Sequence edits in a nanobody designed against a YlxR family protein

The target was a YlxR family protein from Clostridia: MPRKVPQRMCVTCRTMKSKRELIRIVLSQDGSVMLDATGKKPGRGAYVCRSRTCIAQAVRAHRLDKGLKTAVGADVIDQLIKEMEALPEHDPTDTDNEEDTGSGR

The starting binder was a nanobody, numbered here sequentially along its chain: QVQLVESGGGLVQAGDSLRLSCAASGRSFSTYGMGWFRQAPGKERERVASISPSGGYTDYADSVKGRFTISRDNAKRTLYLQMNTLKPEDTAVYYCAANGFSGKNYWGQGTQVTVSS

Modelled complex:
């Protein structure tokens, strides 16, 4: 049976995309910005494409600022990109990339 | 890393105005989102205002909208908070912050603002 992937709008592109193509970014209670990999973090959230360009433009054009009602700086962009690139591309049941059992695959 | 030093606090009467300044070290000041937070005795620290790196976006807590104005001068690496129509409930230590990622904001030491009735 085909599995429907939820869709959300990227604040940069303003286009509906599958949730797998997006990341959720949240404003935490302490005023810092966090990546929300589970969708369960409390706070105001916004979705952005899983791309360096969309994240950078979301900040530069104040789209992330407006979505979160907070100011976002360039240092946050770098950290968001680092965490985004560490995430699995799909349901992360088991990647074979880093569990070091000596497999060498 | 950025170092932040607040100034301009003091004792004032209700209805007065006060302007806070925050001097930042480092060439990267213009890349940070910045904010003012405050903490009154026995209360949690709360966000007062925030401003984007270019100054093109600002936001305020509801309790200070229309009375407080955040601004920045990137050439002088300085953040400001103009506080008008001060009330006793504005009494707090005010902190300058550079917004970080995942709980890693940079903070100044704070400046005391006391508003007497």
């Amino acid at each position: 049976m085909p599995r429907k992937v939820p869709q959300r709008m990227c604040v940069t592109c303003r286009t509906m995309k599958s949730k797998r193509e997006l990341i959720r970014i949240v404003l935490s209670q302490d005023g810092s910005v966090m990546l929300d990999a589970t969708g369960k973090k409390p706070g105001r959230g916004a979705y952005v494409c899983r791309s360096r360009t969309c994240i950078a433009q979301a900040v530069r054009a104040h789209r992330l600022d407006k979505g979160l009602k907070t100011a976002v700086g360039a240092d946050v962009i770098d950290q968001l990109i680092k965490e985004m690139e560490a995430l699995p591309e799909h349901d992360p049941t088991d990647t074979d990339n880093e569990e070091d059992t000596g497999s060498g695959r | 890393q950025v170092q932040l030093v607040e100034s301009g606090g003091g004792l004032v009467q209700a209805g007065d105005s006060l302007r806070l300044s925050c001097a930042a070290s480092g060439r990267s000041f213009s890349t940070y989102g910045m904010g003012w937070f405050r903490q009154a005795p026995g209360k949690e620290r709360e966000r007062v205002a925030s401003i984007s790196p270019s100054g093109g976006y600002t936001d305020y807590a509801d309790s200070v909208k229309g009375r407080f104005t955040i601004s920045r001068d990137n050439a002088k690496r300085t953040l400001y908070l103009q506080m008008n129509t001060l009330k006793p409930e504005d009494t707090a230590v005010y902190y300058c912050a550079a917004n970080g990622f995942s709980g890693k904001n940079y903070w100044g030491q704070g400046t005391q603002v006391t508003v007497s009735s």

All structures and effects on binding were computed by structure prediction, and none was measured.

The first mutant carried G103A, which added a methyl group in the binder's CDR3. G103 had no assignable contacts, because the starting design, serving as the template, could not be placed reliably on the target. The predicted effect was negative. The mutant's placement was just as uncertain, so no contact explained the decline.

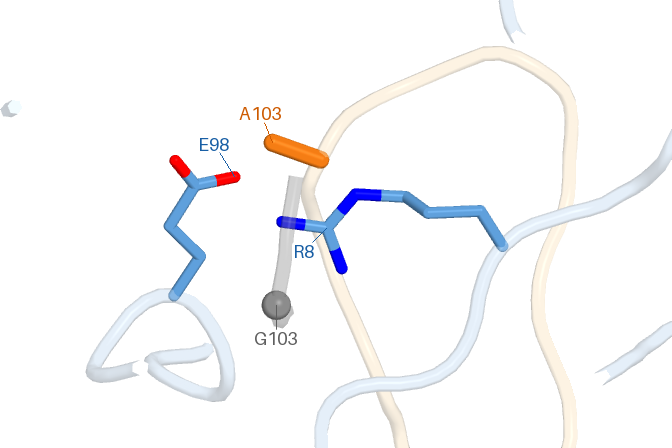
G103A near target R8 and E98, with the old binder laid onto the new pose, the old side chain in gray, the new one in orange and target residues in blue. The close-ups each come from a single predicted structure, whose polar contacts are dashed; the discussion ignores those that don't recur across predictions.

N105Q lengthened an amide side chain in CDR3, where N105 likewise had no known partner. The modelled interaction got weaker. The extra reach did not settle the binder on any site, and the starting design remained the template.

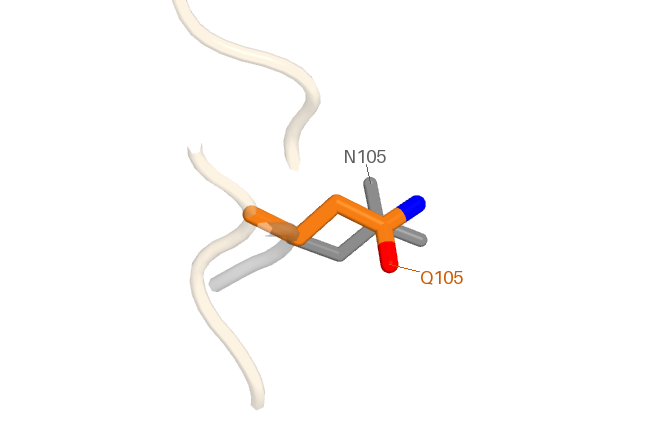
N105Q, with the old binder laid onto the new pose and no target residue close enough to draw.

S102F exchanged a small CDR3 hydroxyl, whose surroundings were undefined, for an aromatic ring. This was predicted to be damaging. A large nonpolar group generally helps when it has a complementary surface to cover, and no such fit emerged.

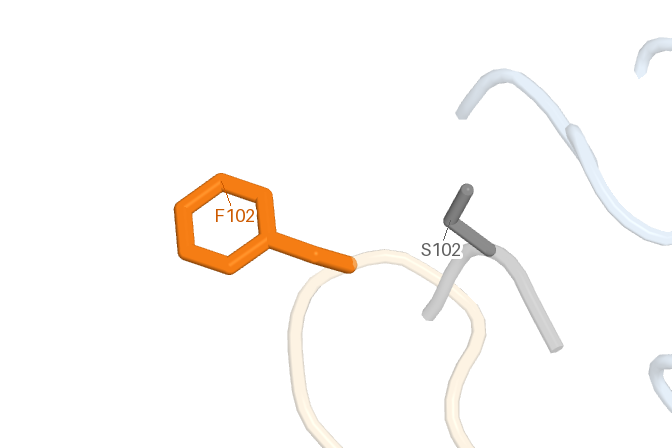
S102F, with the old binder laid onto the new pose and no target residue within drawing range.

At the neighboring position, F101M replaced a rigid ring of unknown contacts with a flexible nonpolar chain. Predicted binding declined. With neither complex well defined, the cause could not be traced, and the phenylalanine was kept.

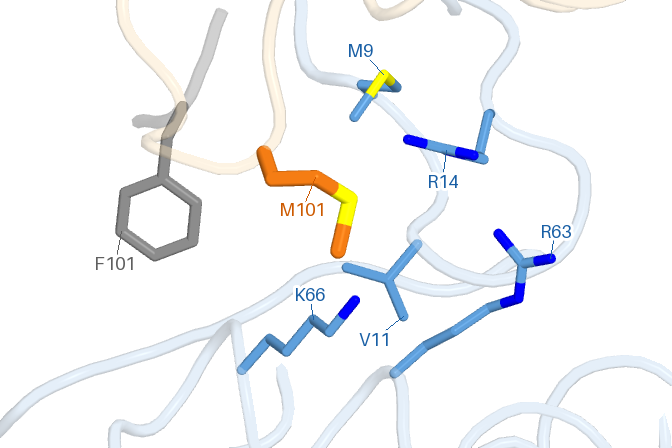
F101M among target M9, V11, R14, R63 and K66, with the old binder laid onto the new pose.

G56T+G100Y put side chains on a glycine in CDR2 and another in CDR3, neither with an established contact. Together they had a negative predicted effect, and the binder still lacked a dependable orientation. Glycine allows backbone shapes that other residues resist, so loop strain was conceivable, but it could not be assigned to either edit.

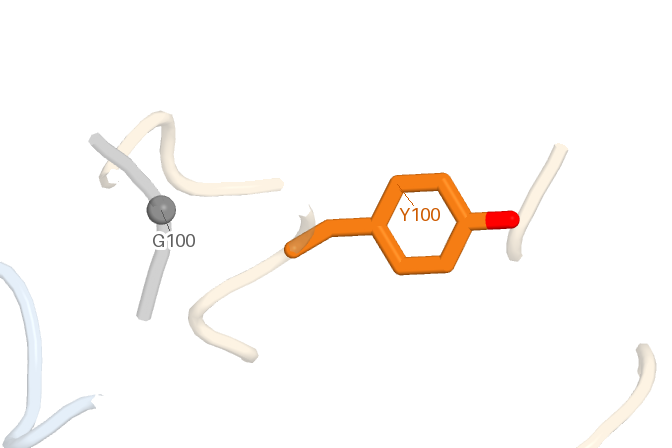
G100Y, with the old binder laid onto the new pose and no target residue near enough to show.

G56R+G103N also replaced glycines of unknown contacts in CDR2 and CDR3, this time with a charged and a neutral polar residue. The pair weakened the modelled interaction. Both side chains could donate hydrogen bonds, but no trustworthy pairing with the target appeared.

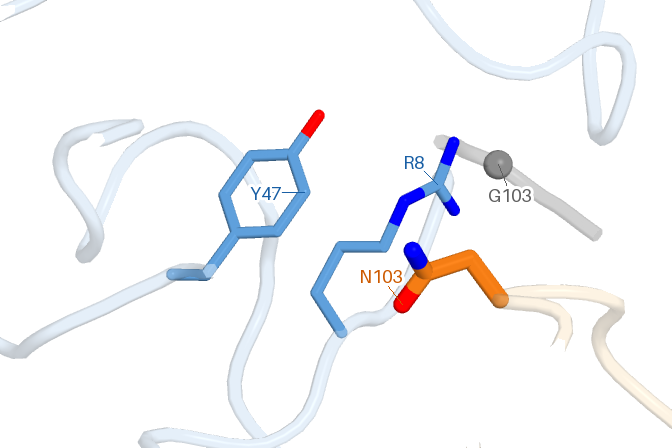
G103N beside target R8 and Y47, with the old binder laid onto the new pose.

I51L+G103L moved a side-chain branch at the start of CDR2 and added nonpolar bulk to CDR3. Neither original residue had a defined partner. The combination was predicted to be damaging, and the docking stayed too uncertain to suggest why.

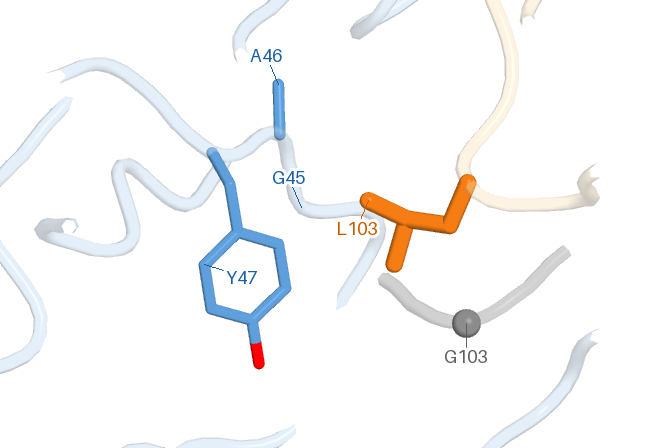
G103L beside target G45, A46 and Y47, with the old binder laid onto the new pose.

Y57N substituted a short amide for a CDR2 tyrosine whose contacts were unresolved. The modelled interaction became weaker. Losing a broad aromatic surface may have been the cost, although there was no reliable complex in which to check this.

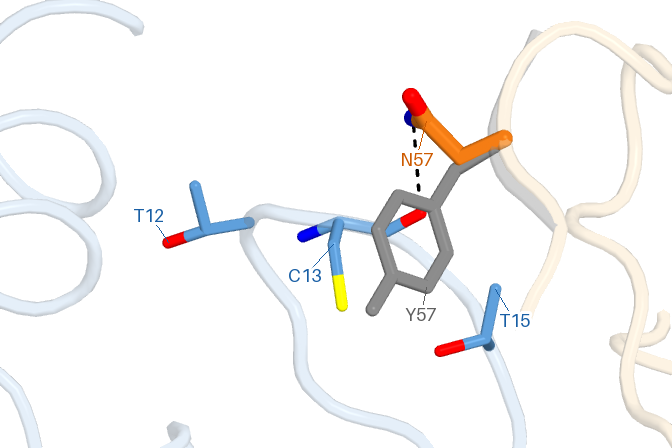
Y57N near target T12, C13 and T15, with the old binder laid onto the new pose.

S102R+N105T introduced a long cationic side chain and a short branched one into CDR3, again at positions without known partners. The predicted effect was negative. This mutant found no convincing site either, and the template was still the starting design.

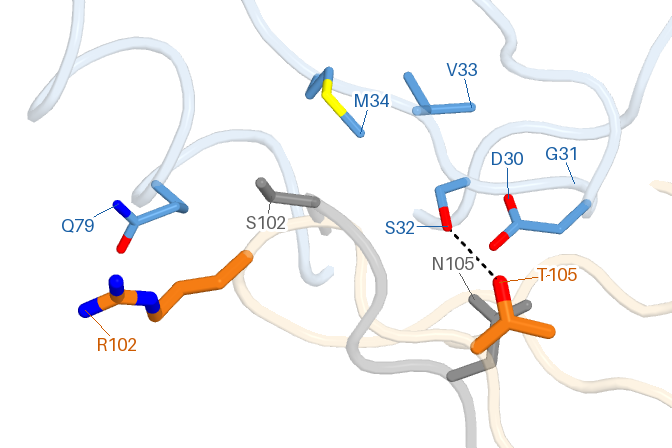
S102R+N105T with target D30, G31, S32, V33, M34 and Q79.

S28T+D59E added a methyl group in CDR1 and lengthened an acidic side chain in CDR2. Neither S28 nor D59 had an identifiable contact. The modelled interaction got much stronger, and the binder now took up a defined position. Its E59 lay against K69 in a target loop, whereas its T28 made no consistent contact. Glutamate reaches farther than aspartate and may have suited the long, positively charged lysine, although the contact seen was packing rather than a salt bridge. Neither edit was tested alone, so the gain belonged to the pair. Both were carried forward in the new template.

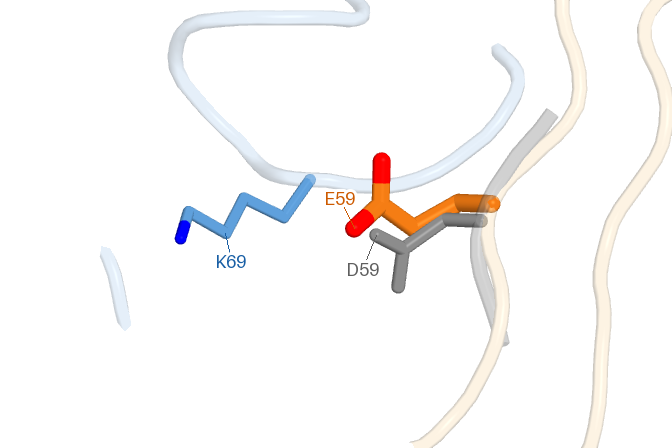
D59E with target K69.

T31V replaced a CDR1 hydroxyl with a methyl group while preserving the branched shape. The backbone of T31 had been hydrogen bonded to that of target A74, at the start of a helix. The edit was predicted to be advantageous. V31 kept this bond, which did not depend on the hydroxyl, and the contact changes came elsewhere. Binder Y57 gained packing against target A71, binder N99 against target G31, and binder F101 against target V76, while the framework residue R47 lost a hydrogen bond to the backbone of target K69. Such scattered changes suggested that the nanobody had shifted into a closer overall fit. This mutant became the template.

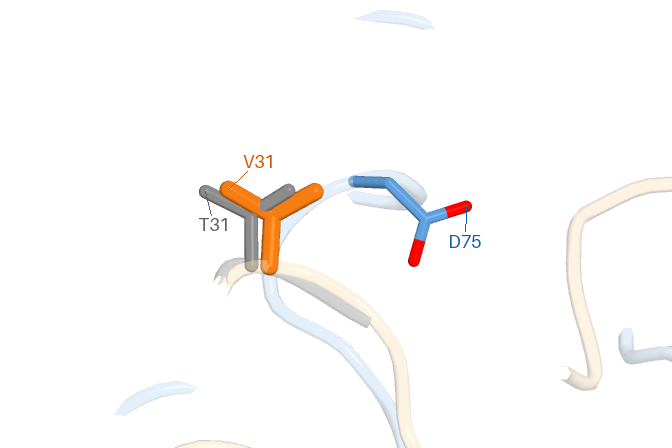
T31V with target D75.

G100S+S102R enlarged two CDR3 residues. Binder G100 and S102 had each formed a backbone hydrogen bond with the backbone of V33, in a target strand. The predicted effect was strongly negative, and the binder could no longer be placed with confidence. Main-chain pairing needs close approach and precise geometry, so larger side chains may have disturbed it even though the bonding atoms remained. The earlier mutants with bulkier residues at these positions were consistent with that reading, but the share of each edit was unknown. The template was retained.

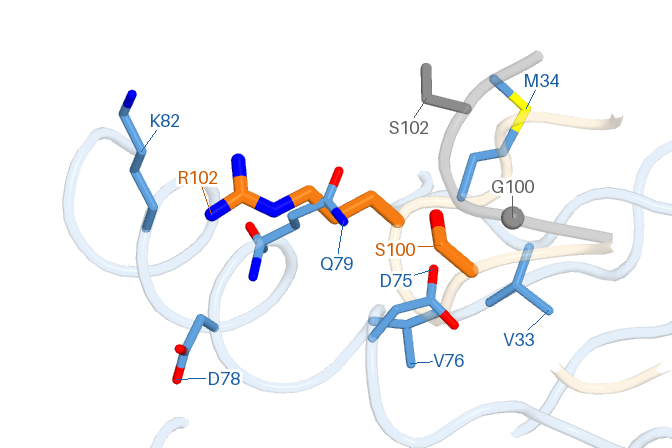
G100S+S102R laid onto the template's pose, with target V33, M34, D75, V76, D78, Q79 and K82.

G56P placed a proline in CDR2, where G56 had only grazed H62 in a target loop. It was predicted to be severely damaging, and the defined binding mode disappeared. So light a contact hardly accounted for the loss. More probably the loop needed the backbone freedom of glycine to position the adjacent Y57. Threonine and arginine at position 56 had also appeared in poorer mutants, though only alongside other edits.

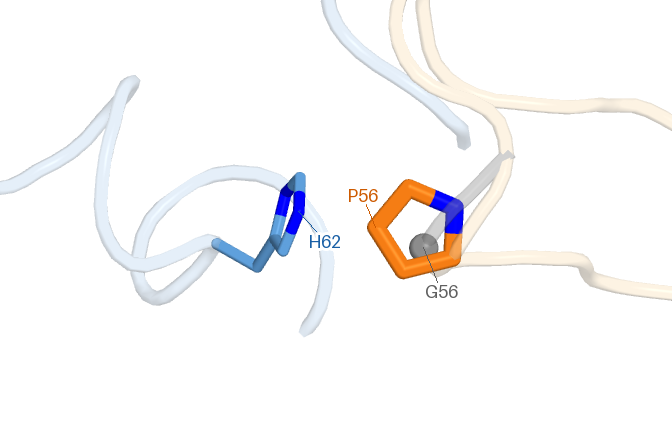
G56P laid onto the template's pose, with target H62.

G103H added an imidazole ring to CDR3, where the backbone of G103 had been hydrogen bonded to target S32. The edit was predicted to be tolerated, with essentially no change. H103 preserved that bond, formed another with target D30 and rested against target M34. The new contacts may have been offset by the cost of stripping water from polar groups or stiffening the loop. There was evidently room for a side chain in this pose, yet none tried at position 103, here or in the starting design, had brought an improvement. The template kept its glycine.

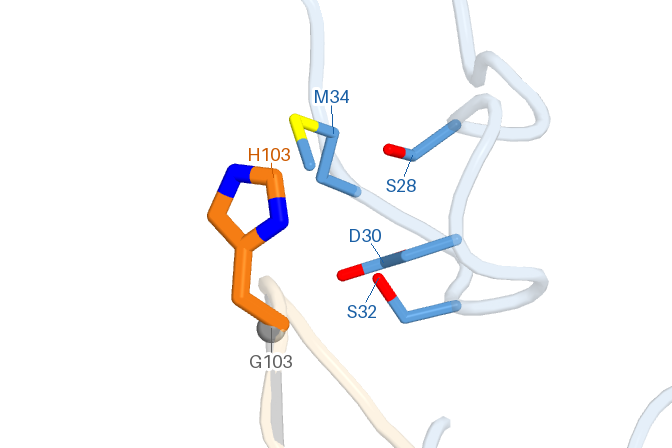
G103H with target S28, D30, S32 and M34.

Y57K exchanged the CDR2 aromatic ring for a flexible, positively charged chain. Y57 had spread across target H62, the helical D65 and K66, and the loop residues T70 and A71, and had hydrogen bonded to the backbone of D65. The modelled interaction got far weaker, leaving no reliable pose. As with the earlier asparagine, the likely problem was that the replacement could not cover the same surface as a flat ring. Lysine may also have been repelled by target K66 and K69. The tyrosine stayed.

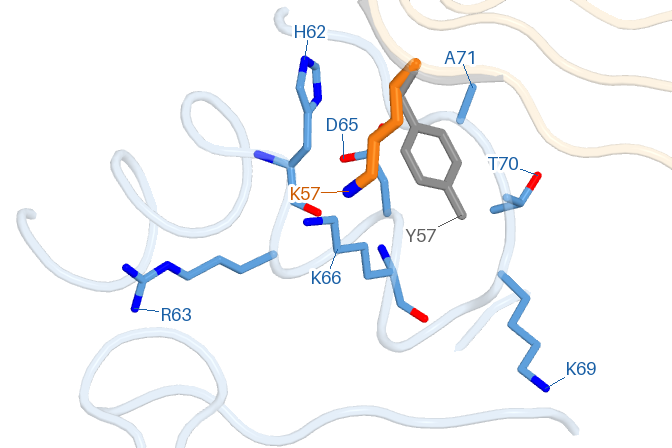
Y57K laid onto the template's pose, with target H62, R63, D65, K66, K69, T70 and A71.

G33A added a methyl group in CDR1, where binder G33 had made only glancing contact with target G73. The predicted effect was positive. Binder A33 packed against A71 and V72 in the target loop. The methyl probably filled a small gap beside these nonpolar residues without crowding them, and it may also have steadied the binder's backbone. The edit was kept.

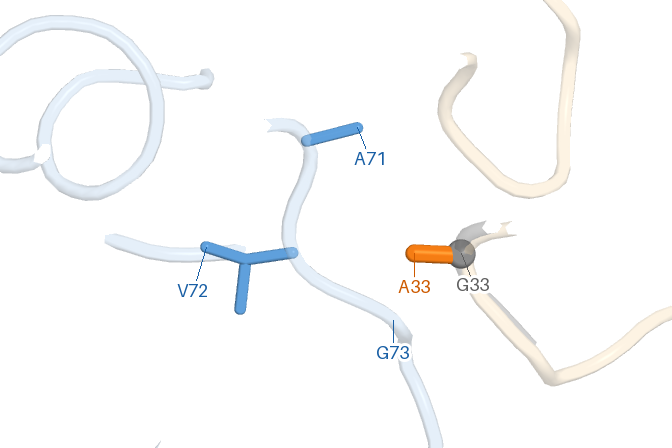
G33A with target A71, V72 and G73.

The best design overall was therefore S28T+T31V+G33A+D59E. Its interface was modelled with confidence, and its predicted interaction was much stronger than that of the starting design.

Its sequence was: QVQLVESGGGLVQAGDSLRLSCAASGRTFSVYAMGWFRQAPGKERERVASISPSGGYTEYADSVKGRFTISRDNAKRTLYLQMNTLKPEDTAVYYCAANGFSGKNYWGQGTQVTVSS

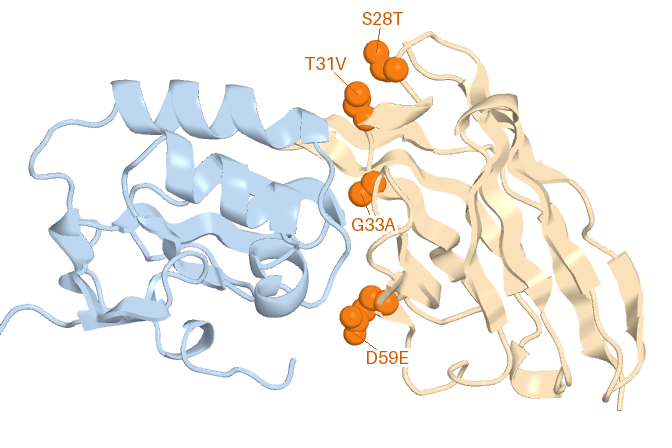
The whole final complex, with the target in pale blue, the binder in pale orange and side chains that differ from the start as orange spheres.

On this target, the predictions favored a binder that paired its backbone with the strand around V33 and covered the nearby loop and helices with aromatic and small nonpolar side chains. In CDR3, G100 and S102 bonded to the main chain of target V33, and small residues appeared to suit both positions. Between them, the ring of F101 lay against target V33, M34, V76, Q79, L80 and E83. Binder G103 bonded to target S32 and binder N105 to target D30, while binder N99 met target G31.

In CDR2, the predictions favored tyrosine at position 57, spanning target H62, D65, K66, T70 and A71, with a flexible glycine before it. Glutamate at position 59 met target K69, although its benefit was seen only together with T28. Binder S50 bonded to the backbone of target A71, and binder P53 rested on target G73. In CDR1, small nonpolar residues were preferred: alanine at position 33 against target A71 and V72, and valine at position 31, whose backbone bonded to target A74 and D75. Binder V31 and Y32 both packed against that aspartate.

The changes the predictions most clearly disfavored were proline at binder position 56, loss of the ring at position 57, and enlarging positions 100 and 102 together. Extra contacts at position 103 brought no predicted gain, whereas every edit retained in the best design was a change of about one methyl group.